Q: The target is a stress-response A/B barrel domain-containing protein from Pezizomycotina: MAANTVVHIVLLQFTEGTASDAVKPLCDAFIKLKDTCIHPETQKPYILSIKGGFDNSIEDLQHGYTHAFVLEFATTWDRDYYVEKDPAHQVFKGALKAGGLANVTVVDFTDGVY

The starting binder is a nanobody: EVQLVESGGGLVQPGGSLTLSCAASGSISDLYVIAWYRQAPGKKRELVAGILGGDFIFYMDSVKGRFTISRDNAKNSVYLQMNSLRAEDTAVYYCAALEVKGGRVTFYWGQGTLVTVSS

Folding the sequences together gives this model.
């Protein structure tokens, strides 16, 4: 049942000099998407989990990214809706861009598929 | 159910100012998102400014420094103060809200108010 989950990894780079207290509301809003993203066909939340935080890696391999978020979806259909159509996600993306986002990198995979 | 009604649109010269209002039929203090959008002729509706999570105010680059969003919870109203208006600001402006209540999430749109910036 869970073997086909889709993992959506988002790396965020905020512009140099962006204060941590200016970033925290955006991070909280990212986590809140688990509650606010509702699929129109089921009328239910469809994001299985969101985790994220400030980079605390020690190998100096983060390439300027400051934050990472990991989302999990049950299907590629749910991930595609999130990316392309979800209005709560669209508002969040606008806020994120306005809040000093310098760069973003996304990598997706289906769990267990190599 | 929340109803949103915009007002304050009109014809204004470049460099002028205009204040848009959005009256809500219910309390706005509990709304997760309050936002202004606009749609210019022949273009997609675009986000202009918003209030996220009750107190995080943001502006898109095209209006930053010229527009100010605010709210008056006692009057259940949201405002968009538009200064230094340009021809490219000509659009129908929409108030929008995202309500999270219980397990239910609903996105509401107003009917729109026209702003024309022309010399």
């Amino acid at each position: 049942m869970a073997a086909n989950t889709v993992v959506h990894i988002v790396l965020l780079q905020f512009t140099e000099g962006t204060a941590s207290d200016a970033v925290k509301p955006l991070c909280d809003a990212f986590i809140k998407l688990k509650d606010t993203c509702i699929h129109p066909e089921t009328q239910k939340p469809y994001i299985l989990s969101i985790k994220g935080g400030f980079d605390n890696s020690i190998e100096d391999l983060q390439h300027g990214y400051t934050h990472a978020f990991v989302l999990e979806f049950a299907t590629t259909w749910d991930r595609d809706y999130y990316v392309e159509k979800d209005p709560a996600h669209q508002v969040f993306k606008g806020a994120l861009k306005a809040g000093g986002l310098a760069n973003v990198t996304v990598v997706d995979f289906t769990d267990g598929v190599y | 159910e929340v109803q949103l009604v915009e007002s304050g649109g009109g014809l204004v010269q470049p460099g002028g100012s205009l204040t848009l209002s959005c009256a809500a039929s219910g309390s706005i203090s509990d709304l997760y998102v309050i936002a202004w959008y606009r749609q210019a002729p022949g273009k997609k509706r675009e986000l202009v400014a918003g209030i996220l999570g009750g107190d995080f105010i943001f502006y898109m680059d095209s209006v930053k420094g010229r527009f100010t969003i605010s709210r008056d919870n006692a009057k259940n109203s949201v405002y968009l103060q538009m200064n230094s208006l340009r021809a490219e600001d000509t659009a129908v402006y929409y108030c929008a809200a995202l309500e999270v209540k219980g397990g239910r999430v609903t996105f509401y749109w107003g009917q729109g108010t026209l702003v024309t910036v022309s010399s």

Where do they meet?

A: All structures and binding effects here are computed, and none is measured. The site is mostly helical. It includes target Pro25, Leu26, Ala29, Lys32 and Thr36, the loop residue Ile38, and a stretch from Pro87 to Gly99 rich in small side chains.

Numbering runs sequentially along each chain, without an antibody scheme. In the binder's CDR1 loop, Tyr32 meets target Lys32 and Thr36, and Val33 meets target Val91. In CDR2, Phe58 covers target Gly94, Ala95 and Ala98. CDR3 contributes Leu98, Val105 and Phe107, while framework residues Leu47 and Met60 lie against target Gly94.

Q: What does L52I/F56Y do?

A: Predicted binding is improved, so this design becomes the template, the best so far and the base for further swaps. Binder residue 52 trades target Ala29 for Val91, Tyr56 keeps the old ring's contacts with target Pro25 and Leu26, and binder Lys64 gains a hydrogen bond to the backbone of target Ala98. Isoleucine branches closer to the backbone than leucine and may fit better beside Val91, but neither swap can be credited alone.

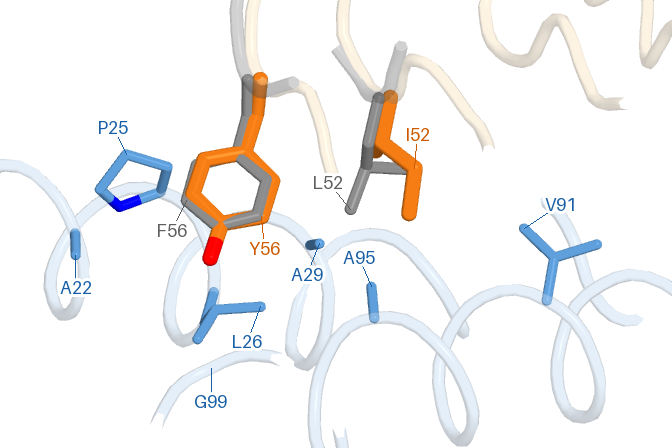
L52I/F56Y near target Pro25, Leu26, Ala29 and Val91, with old side chains gray, new ones orange and target residues blue. Here and below, any dashes link polar atoms that lie close in one sampled model; the description keeps to bonds found in a majority of the models.

Q: How about I52V/F107R?

A: Predicted affinity is far lower. In the template, binder Ile52 touches target Val91, and Phe107 rests on target Pro87 and Val91. The variant cannot be placed reliably. Shortening one side chain and making the other charged may undermine this nonpolar patch.

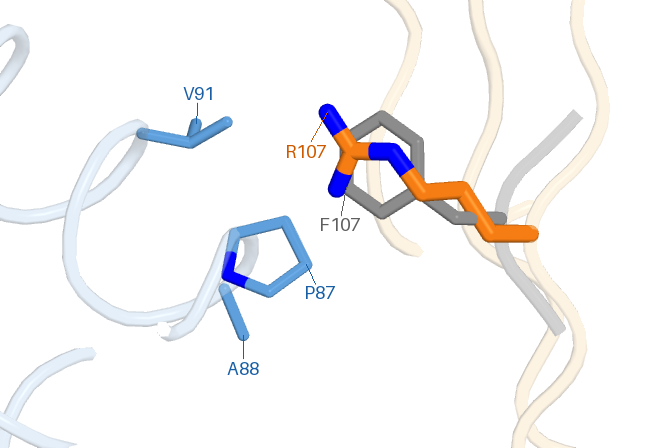
F107R beside target Pro87, Ala88 and Val91.

Q: And V33Y/V100L?

A: This is a poorer predicted binder. Binder Tyr33 keeps target Val91 and adds Ala88, while Leu100 grazes target Lys32, Asp35 and Thr36, where valine grazes only Thr36. However, the binder shifts and its Lys64 hydrogen bond is lost. The larger side chains may fit only by displacing the nanobody.

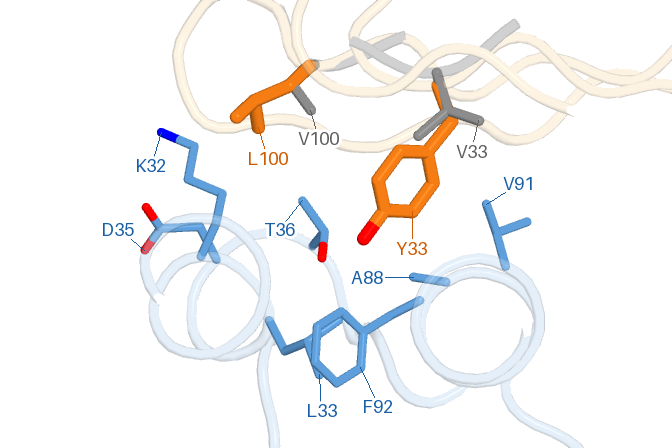
V33Y/V100L with target Lys32, Asp35, Thr36, Ala88 and Val91.

Q: What happens with V33I/D55S?

A: Predicted affinity increases, and both swaps join the template. Binder residue 33 still sits against target Val91, and neither aspartate nor serine at 55 makes a lasting contact. Isoleucine's extra carbon may fill the space more snugly, though removing the charge at 55 could also matter.

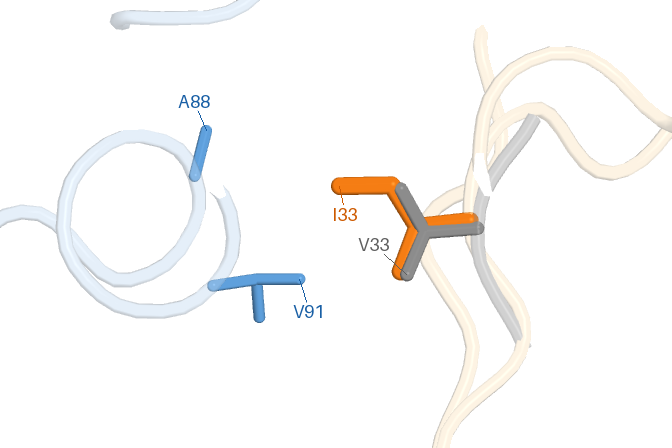
V33I beside target Ala88 and Val91.

Q: What about F58Y/Y59F?

A: Predicted binding is greatly reduced. The template's Phe58 spreads across target Val91, Gly94, Ala95 and Ala98, and its Tyr59 just brushes that same Ala98. After the swaps, no dependable arrangement emerges. Glycine and alanine leave a shallow surface suited to a flat ring, and an added hydroxyl may lack a partner there, though the loss of the hydroxyl at 59 could contribute.

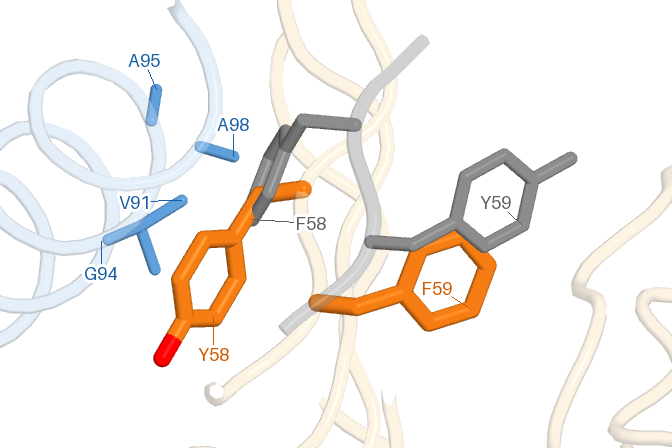
F58Y/Y59F with target Val91, Gly94, Ala95 and Ala98.

Q: How does F58V/V105L fare?

A: It is a much poorer predicted binder, and it docks differently. Binder residue 58 leaves the patch around target Gly94 for Pro87 and Gln90, while residue 105 moves from target Thr36 and Ile38 to Leu26 and Gly99. This suggests that one or both original side chains help set the binder's orientation.

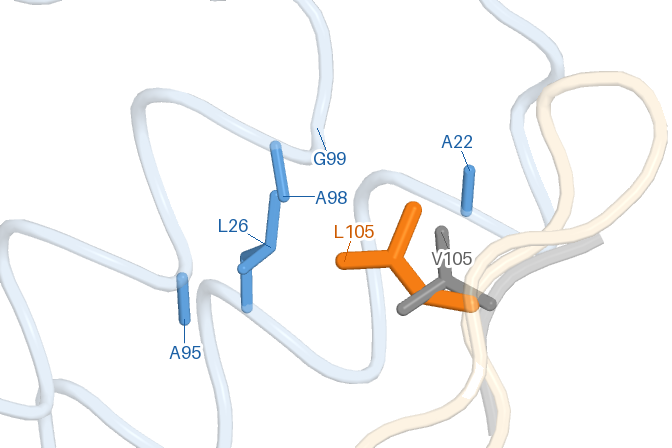
V105L near target Leu26 and Gly99, with the old binder laid onto the new pose.

Q: What comes of Y32D/V100H?

A: Predicted affinity decreases. Binder Asp32 keeps target Thr36 but loses the tyrosine's contact with target Lys32. His100 meets target Asp35, replacing valine's faint touch on Thr36. Elsewhere, binder Ile33 gains target Ala88, while Ile52 loses target Val91. A short carboxylate is probably a weak substitute for a broad ring.

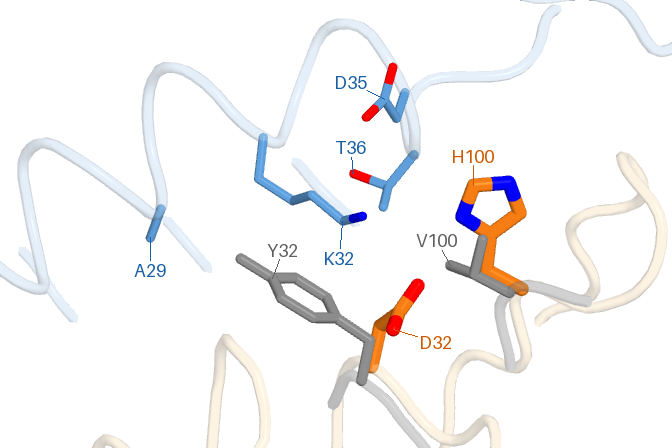
Y32D/V100H with target Lys32, Asp35 and Thr36.

Q: And D30N/L31F/G53A?

A: These swaps are expected to enhance affinity, and all are carried into the template. None of these binder positions touches the target steadily before or after, although binder Ile33 gains a contact with target Ala88. The effect may come through loop shape, but the contacts do not reveal which swap matters.

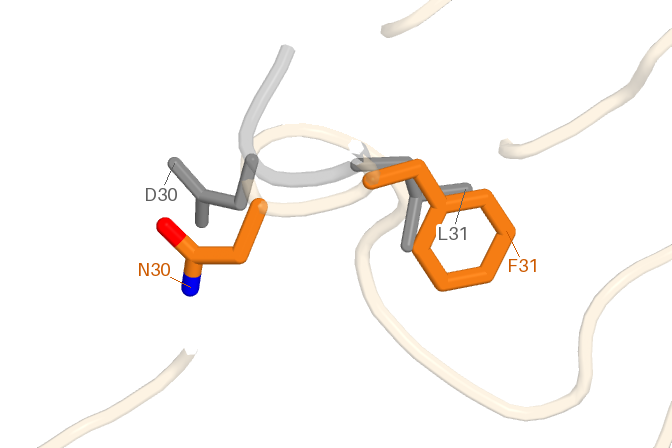
D30N/L31F, with no target residue close enough to be drawn.

Q: What does Y32D/Y56W give?

A: Lower predicted affinity. Binder Asp32 forms a salt bridge with target Lys32 but gives up Thr36. Trp56 keeps target Pro25 and Leu26 and extends to Ala95 and Gly99, while binder Ile52 again loses target Val91. Exposed salt bridges often yield little because water already solvates both charges, and the new contacts apparently fail to offset the losses.

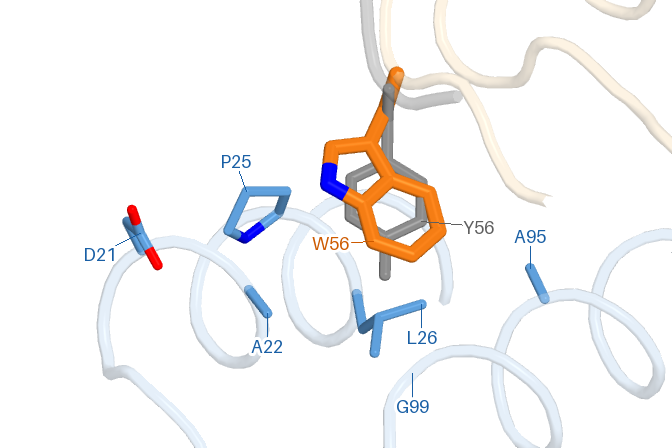
Y56W among target Pro25, Leu26, Ala95 and Gly99.

Q: How about Y56F/V105I?

A: Predicted affinity decreases sharply. Binder Phe56 keeps target Leu26 but trades Pro25 for Ala95, and Ile105 holds target Ile38 without Thr36. The losses spread: binder Ile52, Met60 and Leu98 part from target Val91, Lys97 and Ala88, respectively. Together, these conservative swaps seem to disturb how the whole face settles.

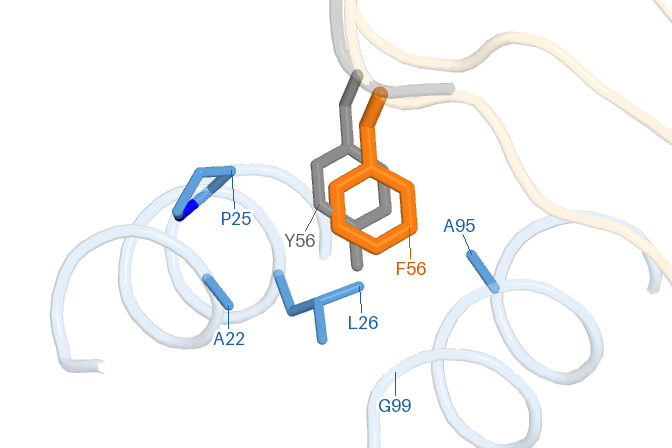
Y56F near target Pro25, Leu26 and Ala95.

Q: What is the effect of Y32L/I52L?

A: This design is a far poorer predicted binder. Binder Leu32 only skims target Lys32 and Thr36, which tyrosine lies against. Leu52 meets target Ala95 in place of Val91, and binder Val105 loses target Thr36. Nonpolar character alone seems insufficient, so shape probably matters at one or both positions.

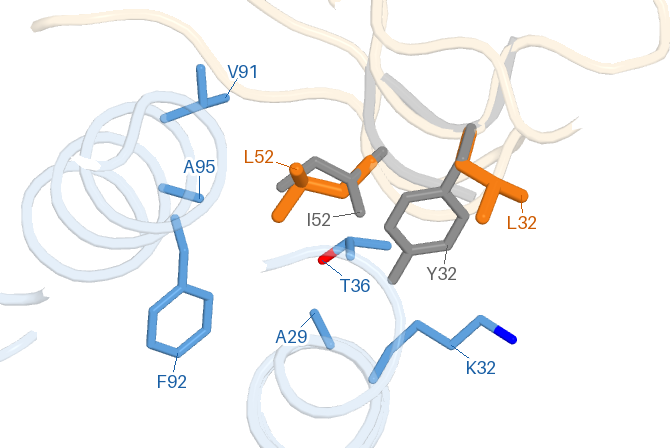
Y32L/I52L with target Lys32, Thr36, Val91 and Ala95.

Q: And F58A/F107V?

A: Predicted binding is severely reduced, and the complex has no reliable geometry. The template's Phe58 covers the target helix from Val91 to Ala98, and its Phe107 rests on target Pro87. Replacing both rings with small side chains probably removes too much nonpolar surface.

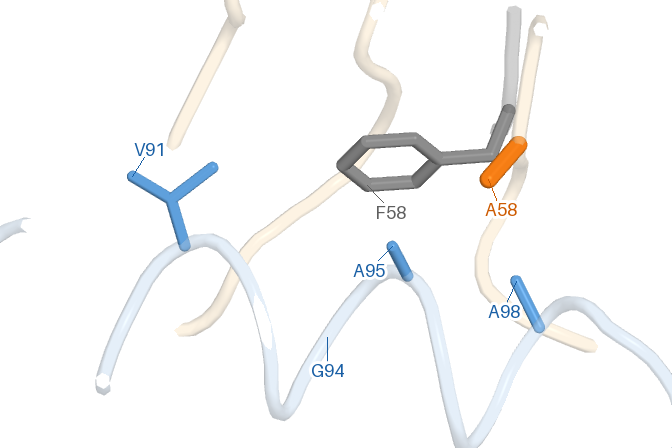
F58A beside target Val91, Gly94, Ala95 and Ala98.

Q: What about F58S/Y59L?

A: Predicted affinity is much lower, and the binder's position is uncertain. A small, polar serine is unlikely to replace Phe58 over the patch around target Gly94 and Ala95. Binder Tyr59 has only a glancing contact with target Ala98 to lose, which makes 58 the likelier cause.

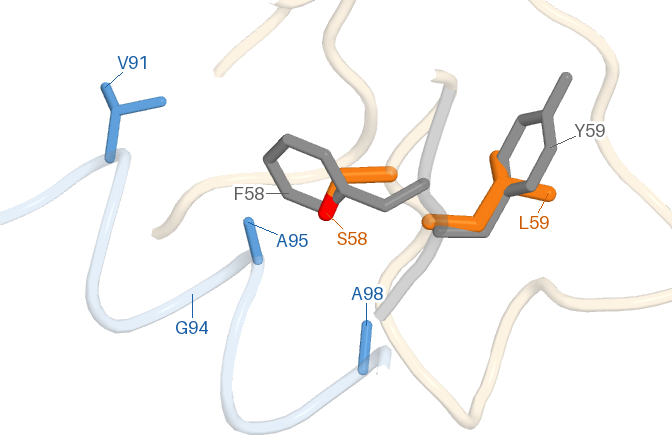
F58S/Y59L laid onto the template's pose, near target Val91, Gly94, Ala95 and Ala98.

Q: How does I33V/F58M/Y59I turn out?

A: It is expected to reduce affinity greatly, with no trustworthy placement. The swaps shorten binder Ile33, which meets target Ala88 and Val91, and remove both binder rings near target Ala98. Methionine is sizeable and nonpolar, but its flexible chain may not reproduce the flat face of Phe58.

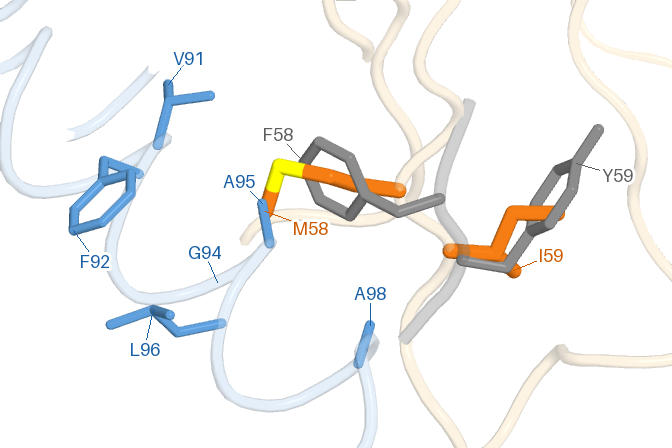
F58M/Y59I laid onto the template's pose, beside target Val91, Gly94, Ala95 and Ala98.

Q: What happens with I52M/F107V?

A: Predicted binding is reduced. Binder Met52 reaches target Ala29, Phe92 and Ala95 but leaves Val91, and Val107 hardly reaches target Pro87, which the ring covers. Touching more residues need not mean fitting better, and either weakened contact could explain the result.

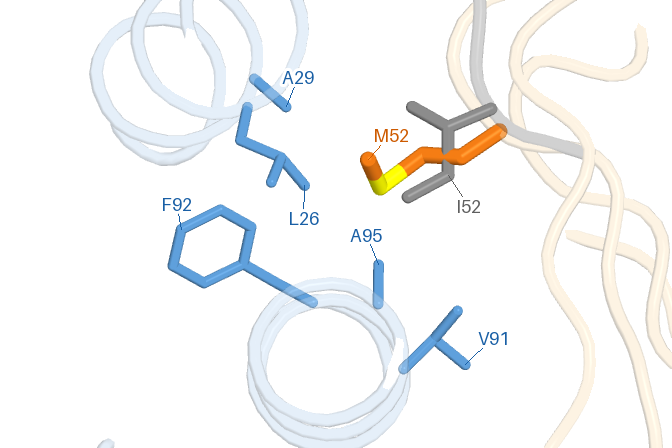
I52M among target Ala29, Val91, Phe92 and Ala95.

Q: And V100Y/K101V?

A: Predicted binding is essentially unchanged, so the template stays. Binder Tyr100 lies against target Lys32 and Asp35, where valine only brushes Thr36, and residue 101 has no lasting contact in either form. Extra contact here seems to offer little, unless the swaps offset each other.

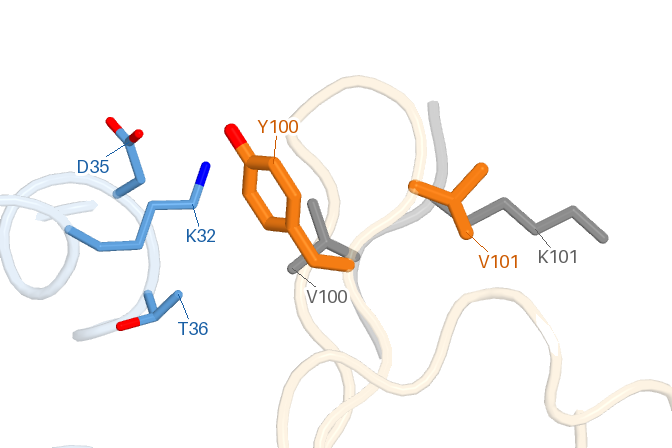
V100Y/K101V with target Lys32, Asp35 and Thr36.

Q: What does I33V/Y56N/F58V do?

A: Predicted affinity decreases steeply, and no bound arrangement is convincing. Each swap shrinks a binder contact residue: Ile33 at target Ala88 and Val91, Tyr56 at target Pro25 and Leu26, and Phe58 around target Gly94. The combined loss of surface is a plausible cause.

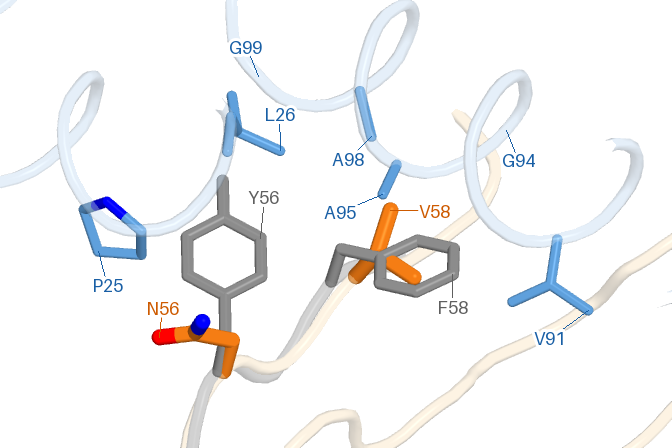
Y56N/F58V laid onto the template's pose, near target Pro25, Leu26, Gly94 and Ala95.

Q: How about I33M/F58T?

A: This is a much poorer predicted binder, too uncertain in position to assign new contacts. Threonine probably cannot span target Val91 to Ala98 as binder Phe58 does. Methionine may also fit target Ala88 and Val91 less neatly than binder Ile33.

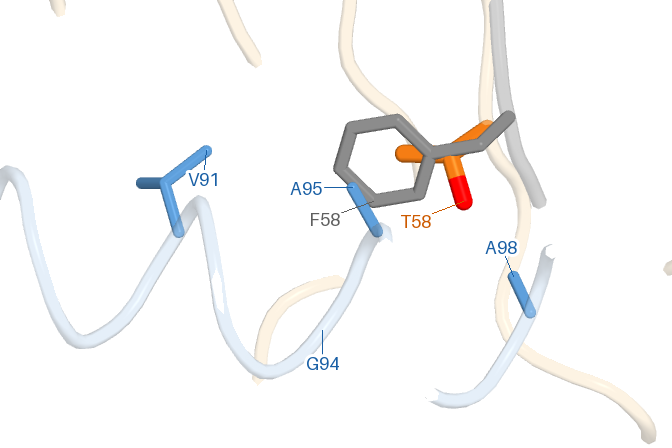
F58T laid onto the template's pose, with target Val91, Gly94, Ala95 and Ala98.

Q: And Y59W/F107L?

A: Predicted affinity is lower. Binder residue 59 still grazes target Ala98, and residue 107 still rests on target Pro87, so the contacts do not explain the drop. Aromatic rings often stack well on proline, which may favor phenylalanine over leucine.

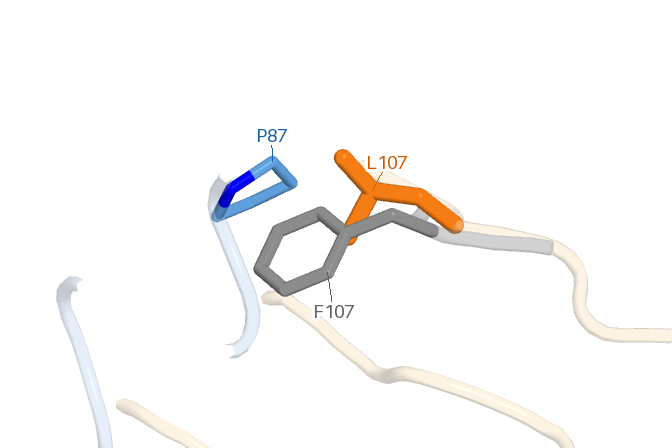
F107L beside target Pro87.

Q: Which design is best overall?

A: The template carrying D30N/L31F/V33I/L52I/G53A/D55S/F56Y. It is a far better predicted binder than the start, and its interface is modelled with confidence.

Its sequence is: EVQLVESGGGLVQPGGSLTLSCAASGSISNFYIIAWYRQAPGKKRELVAGIIAGSYIFYMDSVKGRFTISRDNAKNSVYLQMNSLRAEDTAVYYCAALEVKGGRVTFYWGQGTLVTVSS

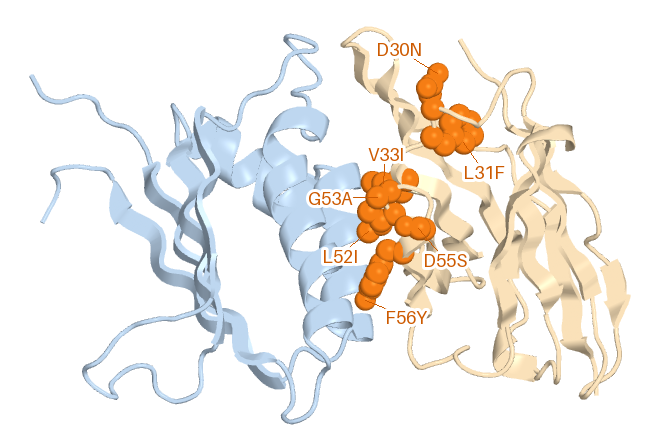
The whole final complex, with the target pale blue, the binder pale orange and side chains that differ from the start as orange spheres.

Q: What does this target want from a binder?

A: The predictions favor a largely nonpolar face of flat rings and compact, branched side chains. The strongest case is for binder Phe58 over target Val91, Gly94, Ala95 and Ala98. Every design replacing it has far lower predicted affinity, although each also carries other swaps.

Around it, they favor binder Ile33 and Ile52 against target Val91, Tyr32 on target Lys32 and Thr36, Tyr56 on target Pro25 and Leu26, and Phe107 on target Pro87. Binder Val105 covers target Thr36 and Ile38, while binder Leu47, Met60 and Leu98 add contacts that no swap tests.

With the caution that the swaps come in groups, the predictions argue against shrinking the rings at the interface, putting a charge at binder position 32 or 107, or adding bulk that shifts the nanobody. They favor keeping the close fit around target Val91 over reaching for new contacts at its expense.